# Shaping a minibinder for a Lentilactobacillus senioris protein

The target is a pyridoxamine 5'-phosphate oxidase-like domain-containing protein from Lentilactobacillus senioris.

Target sequence: METELMNQALQAADRLALSTSLANLADVKIVNFVWYQDQPGVLYFAAKKNSAAIAVYEQHPDAALVTIPRNEIEHCPSVRSHHVNIEHATQSMLDLLPRYLELIPGYQKIWDASGESLEAFEIKMSSAVVNNDLGNKQTYRF

Starting minibinder: DFQDEFDDDTDRRILRAIFRDALARNIRVRVFFGEIMDNEYLLTPIGDDTATLAVRRPDGSTRVYRLTDDDFDFRRRR

Predicted starting complex, target first:
């Protein structure tokens, strides 16, 4: 599977929009995420412990997402998926923290202020589309 | 003022994109920024080019705005 466009899109982004639903109300959360090149189709994000958002994920783990470039660059590729499953991560936020610090500028301050209140989640995409709005489009299955 | 709800151009641009999608699909969308969610933003389409935005703060107070796409165009006070 050719992953160059996917890697470009993931490297350009530090946030994603995660769309979930429960009881006919769509929710969108704009959250930071991290990823590992040796784990294709898997993203990690954090949510506040004991929050209503976690109850949504546990009741309705099927979701959709789009990655958000950190800079407003015309035609920057993004990852979109309508077929994701959300689960509690087996890793802790402490396990993921080095990757957050590597990928997200300024995350140390967020961690110092709020890290104890965060719990880690895993997103598994079954498929994704990456495009840059210039007709460069690639579909991925995982 | 609606302009006062954003300190960060990125959050404004994200909400504008969601606003456009909510209008196109004629659906209500609830938006949260960040892992620690202080404010809740509820977009409700009320016309072809218009939506209300209810911003609910942690203290329970709510501000409601009536928005069109042009309301997202600002860099500083008018």
């Amino acid at each position: 599977m050719e992953t160059e466009l996917m890697n470009q899109a993931l490297q350009a982004a530090d946030r994603l929009a995660l769309s979930t639903s429960l009881a006919n109300l769509a929710d969108v959360k704009i959250v930071n995420f991290v990823w590992y090149q040796d784990q294709p189709g898997v993203l990690y994000f954090a949510a506040k412990k004991n929050s209503a958002a976690i109850a949504v994920y546990e009741q309705h783990p099927d979701a959709a997402l789009v990655t958000i470039p950190r800079n407003e660059i015309e035609h920057c590729p993004s990852v979109r998926s309508h077929h994701v499953n959300i689960e509690h991560a087996t890793q802790s936020m402490l396990d993921l923290l080095p990757r957050y610090l590597e990928l997200i500028p300024g995350y140390q301050k967020i961690w110092d202020a709020s890290g104890e209140s965060l719990e880690a989640f895993e997103i598994k995409m079954s498929s994704a589309v990456v495009n840059n709005d210039l007709g460069n489009k690639q579909t991925y299955r995982f | 003022d609606f302009q006062d709800e954003f300190d960060d151009d990125t959050d404004r641009r994200i909400l504008r994109a969601i606003f456009r999608d909510a209008l196109a699909r004629n659906i209500r969308v609830r938006v949260f920024f960040g892992e620690i969610m202080d404010n809740e933003y509820l977009l409700t389409p009320i016309g072809d080019d218009t939506a209300t935005l209810a911003v609910r703060r942690p203290d329970g107070s709510t501000r409601v705005y009536r928005l069109t796409d042009d309301d997202f165009d600002f860099r500083r006070r008018r």

Every structure and binding effect described here is a computer prediction, not a result measured at the bench.

## The helix and the loop

Round 1. What comes of changing the binder's I to Y at position 14, E to L at position 35 and M to D at position 37?

Prediction: The combination is deleterious. In the starting design, helix residue I14 rests against the target's I30 and I68. In the binder's loop, E35 touches target V31 and A46 and hydrogen-bonds to the backbone of N32, while M37 lies against target K29. The variant cannot be placed reliably, and no single change can be blamed.

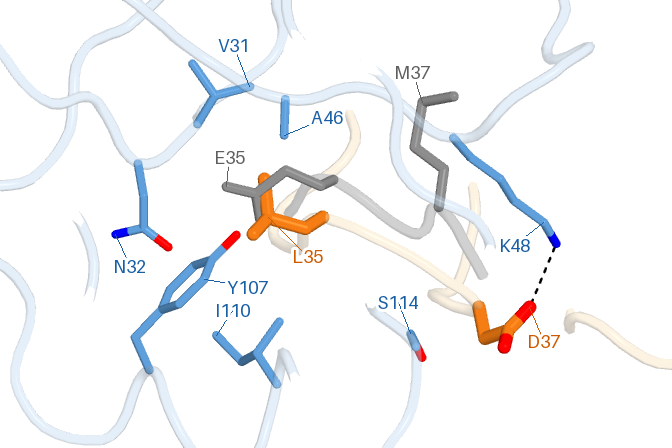
E35L and M37D near target V31, N32, A46 and K48, with old side chains gray, new ones orange and target residues blue. The close-ups each come from a single predicted structure, whose polar contacts are dashed; the text counts only contacts that most of the models share.

Round 2. How does D to W at position 11, in the helix, fare?

Prediction: It is inferior by the score. Binder D11 forms a salt bridge with target R15. Tryptophan replaces that negative charge with a bulky ring, which may be why the binding arrangement becomes uncertain.

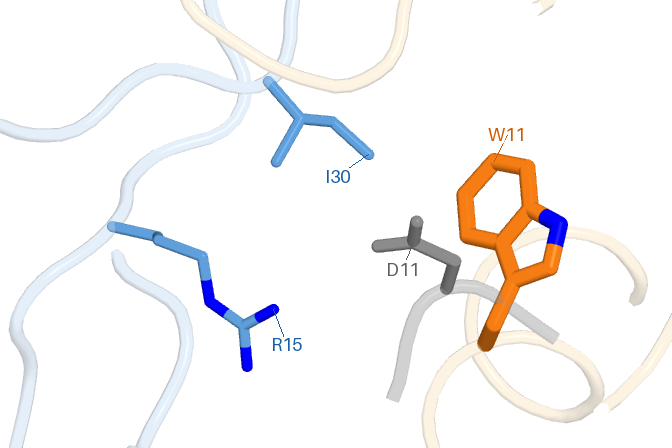
D11W with target R15 and I30.

Round 3. What about T to S at position 10, next door?

Prediction: The change is beneficial and is carried forward. Binder T10 leans on target R15, whereas S10 hydrogen-bonds to it. Shedding a methyl group may help the hydroxyl approach the arginine. Elsewhere, binder V29 loses contact with target V28.

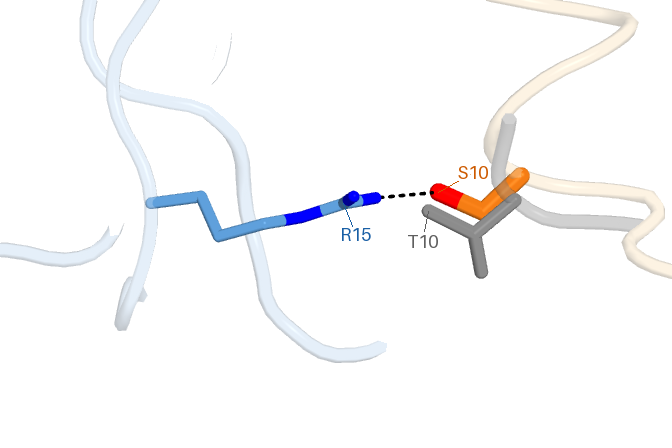
T10S with target R15.

## The first strand and the loop after it

Round 4. What does F to Y at position 33, in the first strand, do?

Prediction: It is far inferior by the score to the best design so far. Binder F33 sits against target I30, and with Y33 no dependable complex emerges. Tyrosine adds only a hydroxyl, so this spot may lack the room or a partner for a polar group.

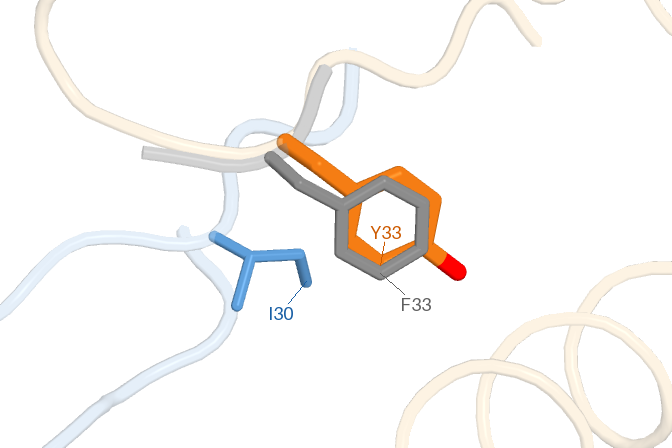
F33Y with target I30.

Round 5. What follows from F to A at position 33, E to D at position 35 and L to P at position 42?

Prediction: The set is strongly deleterious. Alanine removes the ring that meets target I30, and aspartate shortens the side chain lying by target N32 and A46. Binder L42 only grazes target L25, but proline could disrupt the second strand, where it sits. Any of these might explain why the binder's placement becomes unclear.

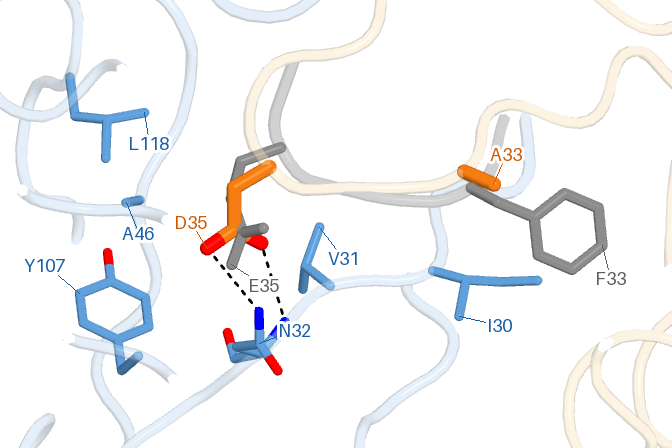
E35D and F33A near target I30, V31, N32 and A46.

Round 6. How about D to G at position 21, I to L at position 36 and T to V at position 62?

Prediction: This variant is superior by the score, and all three changes are kept. In the loop, binder I36 touches target S114 and L118, while L36 keeps only S114. Binder V29 regains target V28. Positions 21, in the helix, and 62, in the fourth strand, have no consistent target contact before or after. The contacts do not clearly explain the gain.

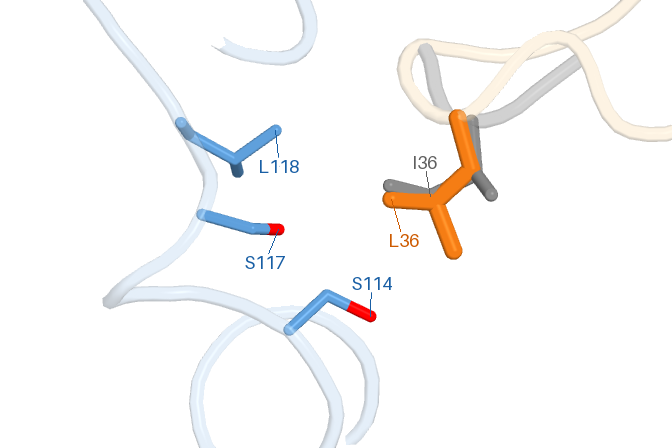
I36L with target S114, S117 and L118.

Round 7. What is the effect of R to N at position 30, F to L at position 32 and L to F at position 36?

Prediction: A large drop in the score leaves this variant inferior. The backbone hydrogen bonds from binder positions 30 and 32 to target A26, V28 and I30 survive. Binder L32 touches target K29 as F32 does, and F36 adds contact with target L118. However, N30 trades the arginine's salt bridge with target D27 for a hydrogen bond and loses target L25. That is a plausible cost, though it is not tested alone.

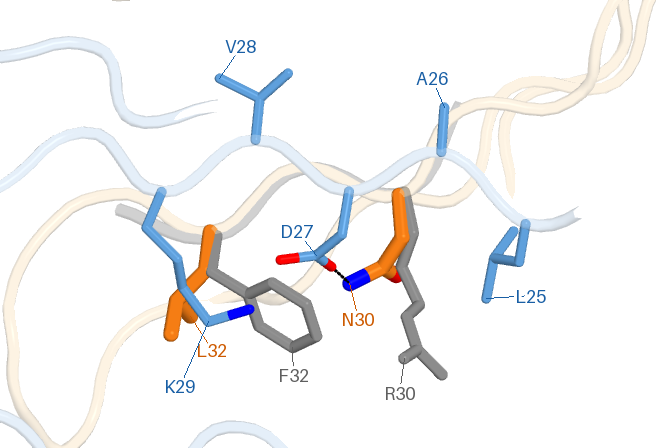
R30N and F32L with target L25, A26, D27, V28 and K29.

Round 8. Where does F to Q at position 33 lead?

Prediction: The change is strongly deleterious. Glutamine puts a flexible, polar side chain where the binder's ring covers target I30, and the model cannot settle on a complex. Together with the tyrosine and alanine variants, this suggests a need for a large, wholly nonpolar group.

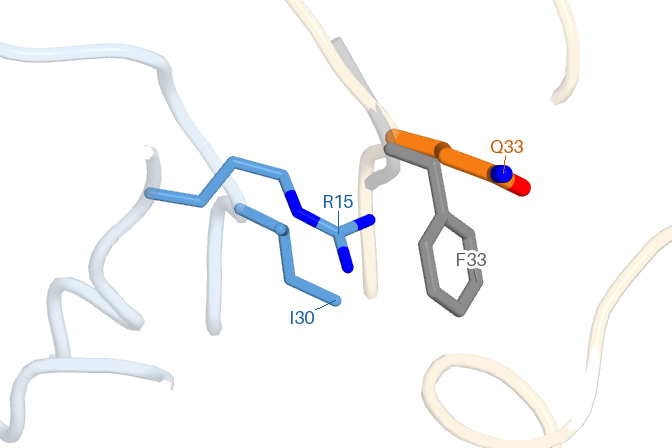
F33Q with target R15 and I30.

Round 9. What happens with R to Q at position 30, V to A at position 31 and E to Q at position 35?

Prediction: By the score, the result is far inferior, and its binding arrangement is uncertain. Binder Q30 lacks the charge that pairs with target D27. Binder V31 only brushes target V28, though valine suits a strand better than alanine. Binder Q35 neutralizes a residue that hydrogen-bonds to the backbone at target N32 and K48. These effects cannot be separated.

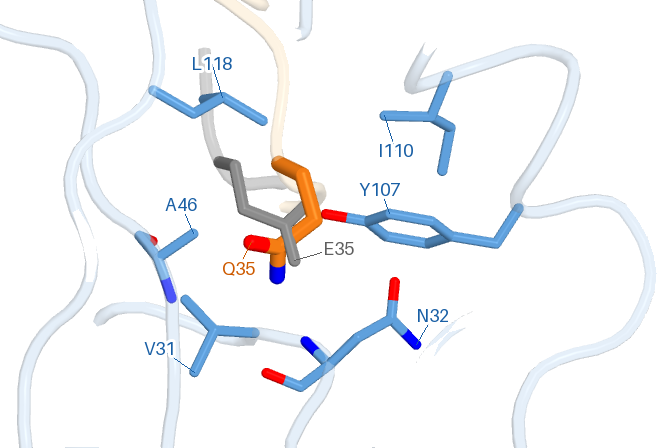
E35Q near target V31, N32 and A46.

## The helix face and loop positions 34 and 37

Round 10. How does the binder respond to I to T at position 14, I to H at position 18 and M to F at position 37?

Prediction: Together they are strongly deleterious. Binder I14 and I18 cover a nonpolar patch formed by target I30, I68 and V28, while M37 touches target K29 and A53. The variant has no trustworthy placement. Polar groups on that patch may be responsible, but so may the rigid ring at position 37.

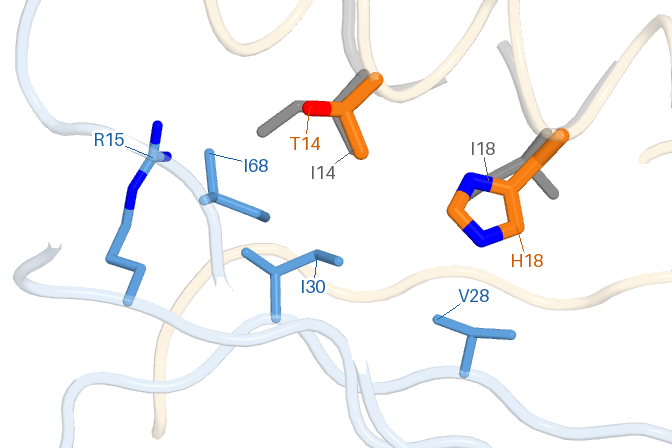
I14T and I18H with target R15, V28, I30 and I68.

Round 11. What does G to A at position 34 bring?

Prediction: The variant is inferior by the score, by a wide margin. Binder G34 begins the loop and makes a backbone hydrogen bond with target I30. With alanine, the complex is no longer well defined. The added methyl may crowd the target or disfavor a bend that glycine allows.

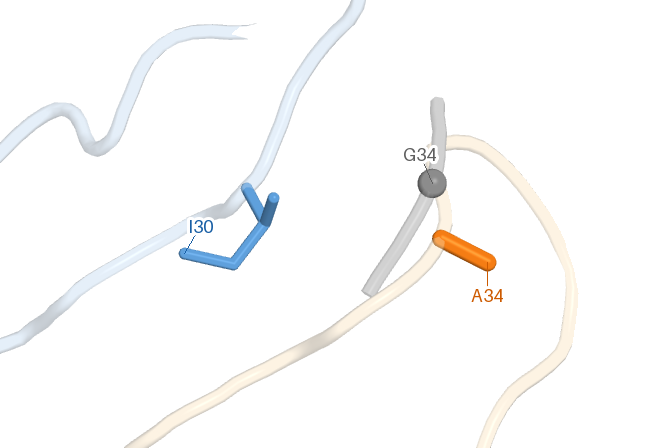
G34A with target I30.

Round 12. And M to E at position 37?

Prediction: This change is beneficial and joins the best design so far. Binder M37 touches target K29 and A53. E37 gives up A53 but stays against K29 and adds a salt bridge to it, while binder E35 gains contact with target V31. Glutamate probably suits the lysine because it can both lie along its chain and answer its charge.

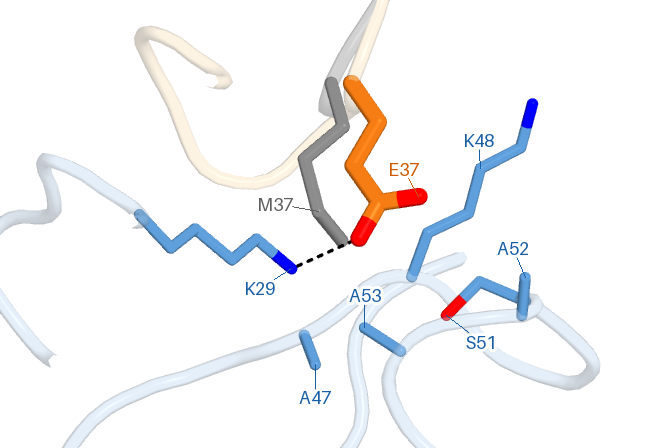
M37E near target K29, K48, S51 and A53.

## The edges of the interface and the helix

Round 13. What results from R to Y at position 28, in the loop before the first strand?

Prediction: It proves inferior by the score. Binder R28 skims target L25 and A26, and Y28 skims only A26. Farther away, binder E35 loses a hydrogen bond to target N32. Such light local contacts offer little explanation.

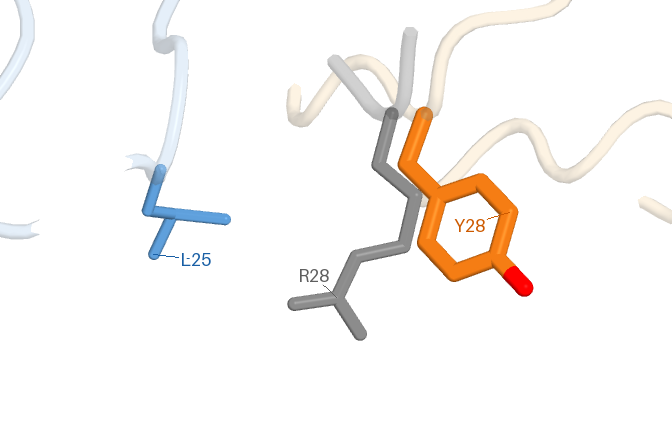
R28Y with target L25.

Round 14. What happens on changing S back to T at position 10?

Prediction: The change is about neutral, and serine stays. The hydrogen bond from binder S10 to target R15 gives way to a faint touch. Since the opposite change helps in round 3, serine's advantage seems modest or dependent on the rest of the binder.

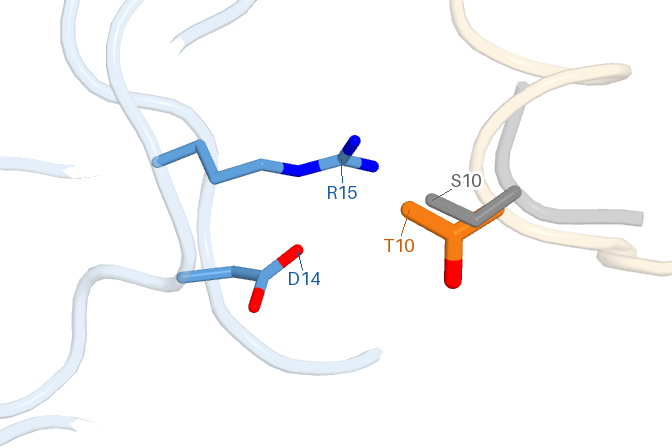
S10T with target D14 and R15.

Round 15. How do D to N at position 11, E to I at position 37 and L to F at position 42 fare?

Prediction: The trio is strongly deleterious. Binder N11 hydrogen-bonds to target R15 in place of the salt bridge, and I37 loses the salt bridge to target K29, scarcely reaching it. Binder F42 has no consistent contact, and binder R30 loses target L25. New contacts from binder F32 to target D27 and binder E35 to target N32 do not compensate. The lost charge pairs are the likeliest cause.

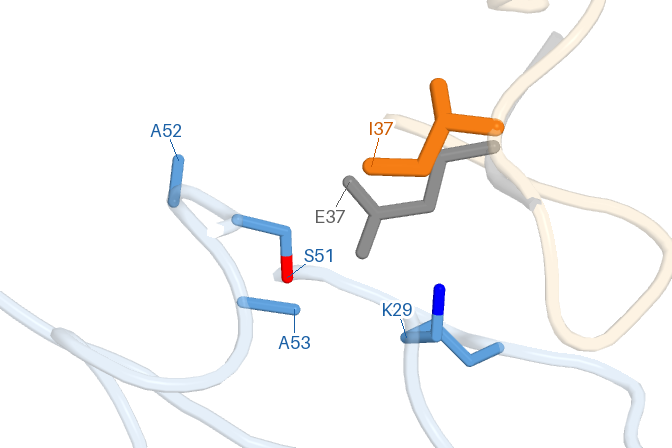
E37I with target K29, S51, A52 and A53.

Round 16. What about Q to F at position 3, I to F at position 14 and E to D at position 37?

Prediction: The variant comes out inferior by the score. Binder position 3, near the chain's start, has no lasting target contact either way, and F14 meets target I30 and I68 just as I14 does. Binder D37 keeps the salt bridge but no longer lies along target K29. Its shorter reach may matter, although either new ring could also contribute.

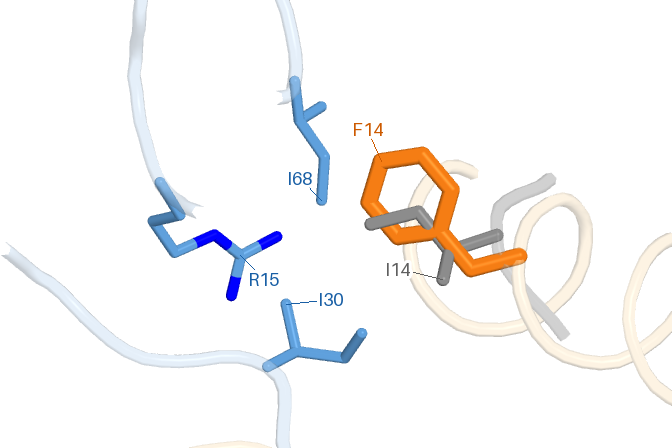
I14F with target R15, I30 and I68.

Round 17. What comes of S to E at position 10, I to A at position 18 and E to D at position 37?

Prediction: The effect is large and deleterious. Despite its charge, binder E10 only grazes target R15, I68 and P69, and the serine's hydrogen bond is gone. Binder A18 loses target V28, D37 again keeps only its salt bridge to target K29, and binder E35 drops a hydrogen bond to target N32. The steeper fall than in round 16, which shares D37, hints that the helix changes matter.

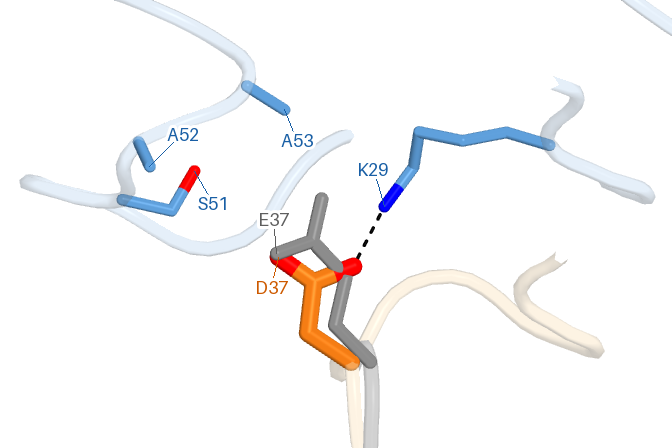
E37D with target K29, S51, A52 and A53.

## The loops flanking the first strand

Round 18. What is the outcome of R to K at position 28, V to A at position 31 and E to Q at position 35?

Prediction: It is far inferior by the score, with no reliable placement. Binder R28 and V31 touch the target only lightly, but E35 nestles against target V31 and A46 and hydrogen-bonds to N32 and the backbone of K48. Glutamine may fit that network poorly, though A31 accompanies it both here and in round 9.

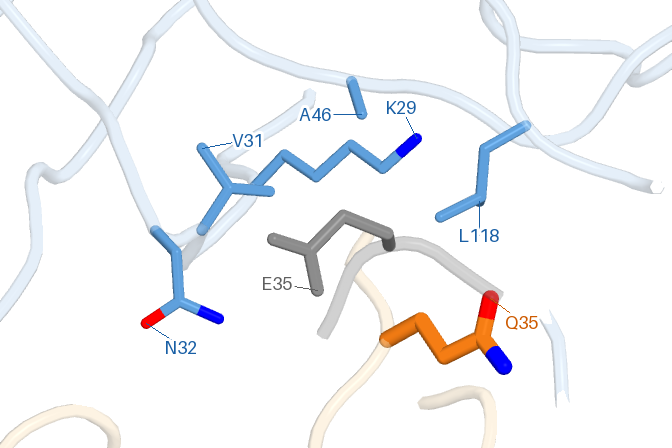
E35Q near target K29, V31, N32 and A46, with the variant laid onto the earlier design's pose.

Round 19. How do R to K at position 28, E to L at position 35 and L to E at position 42 turn out?

Prediction: They are strongly deleterious, and the complex is again uncertain. Binder positions 28 and 42 have only glancing contacts around target L25, although a new charge at 42 could unsettle the binder's fold. Leucine at position 35 cannot make side-chain hydrogen bonds to target N32, a plausible but unisolated cause.

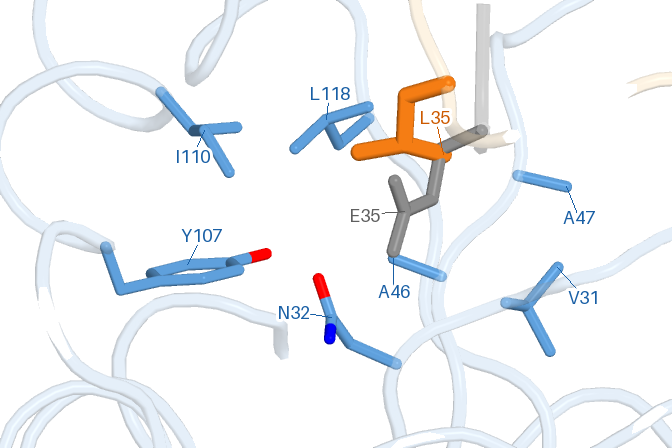
E35L near target V31, N32, A46 and A47.

## The whole interface

The overall best design comes from round 12 and carries T10S, D21G, I36L, T62V and M37E. It is far superior to the start by the score, and its interface is predicted with confidence.

Final sequence: DFQDEFDDDSDRRILRAIFRGALARNIRVRVFFGELEDNEYLLTPIGDDTATLAVRRPDGSVRVYRLTDDDFDFRRRR

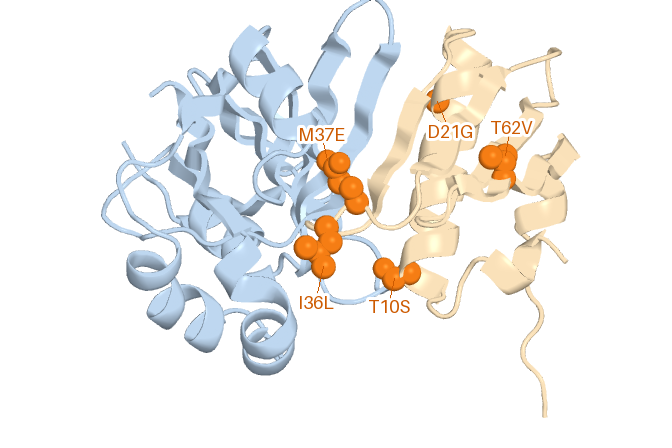
The final complex, with the target pale blue, the binder pale orange and side chains that differ from the start as orange spheres.

## What this target wants

The predictions favor a binder strand paired with the target's, through backbone hydrogen bonds from binder R30, F32 and G34 to target A26, V28 and I30. Around it they favor nonpolar side chains: binder I14, I18, V29 and F33 over target V28, I30 and I68, and binder L36 by target K48 and S114. Single changes give the clearest support to phenylalanine at 33 and glycine at 34.

They also favor matched charges: binder D11 with target R15, binder R13 with target E72, binder R30 with target D27, and binder E37 with target K29. Of these, positions 11 and 37 are tested alone, and 13 is never varied. A small hydroxyl-bearing residue suits binder position 10. Glutamate at 35 looks worth keeping for its hydrogen bonds to target N32, though it is only ever replaced alongside other residues.

The predictions argue against polar groups at binder position 33, even a methyl at 34, and large aromatic rings at 11 or 28. More tentatively, they discourage neutralizing the salt bridges, shortening E37, or making the helix's nonpolar face smaller or more polar.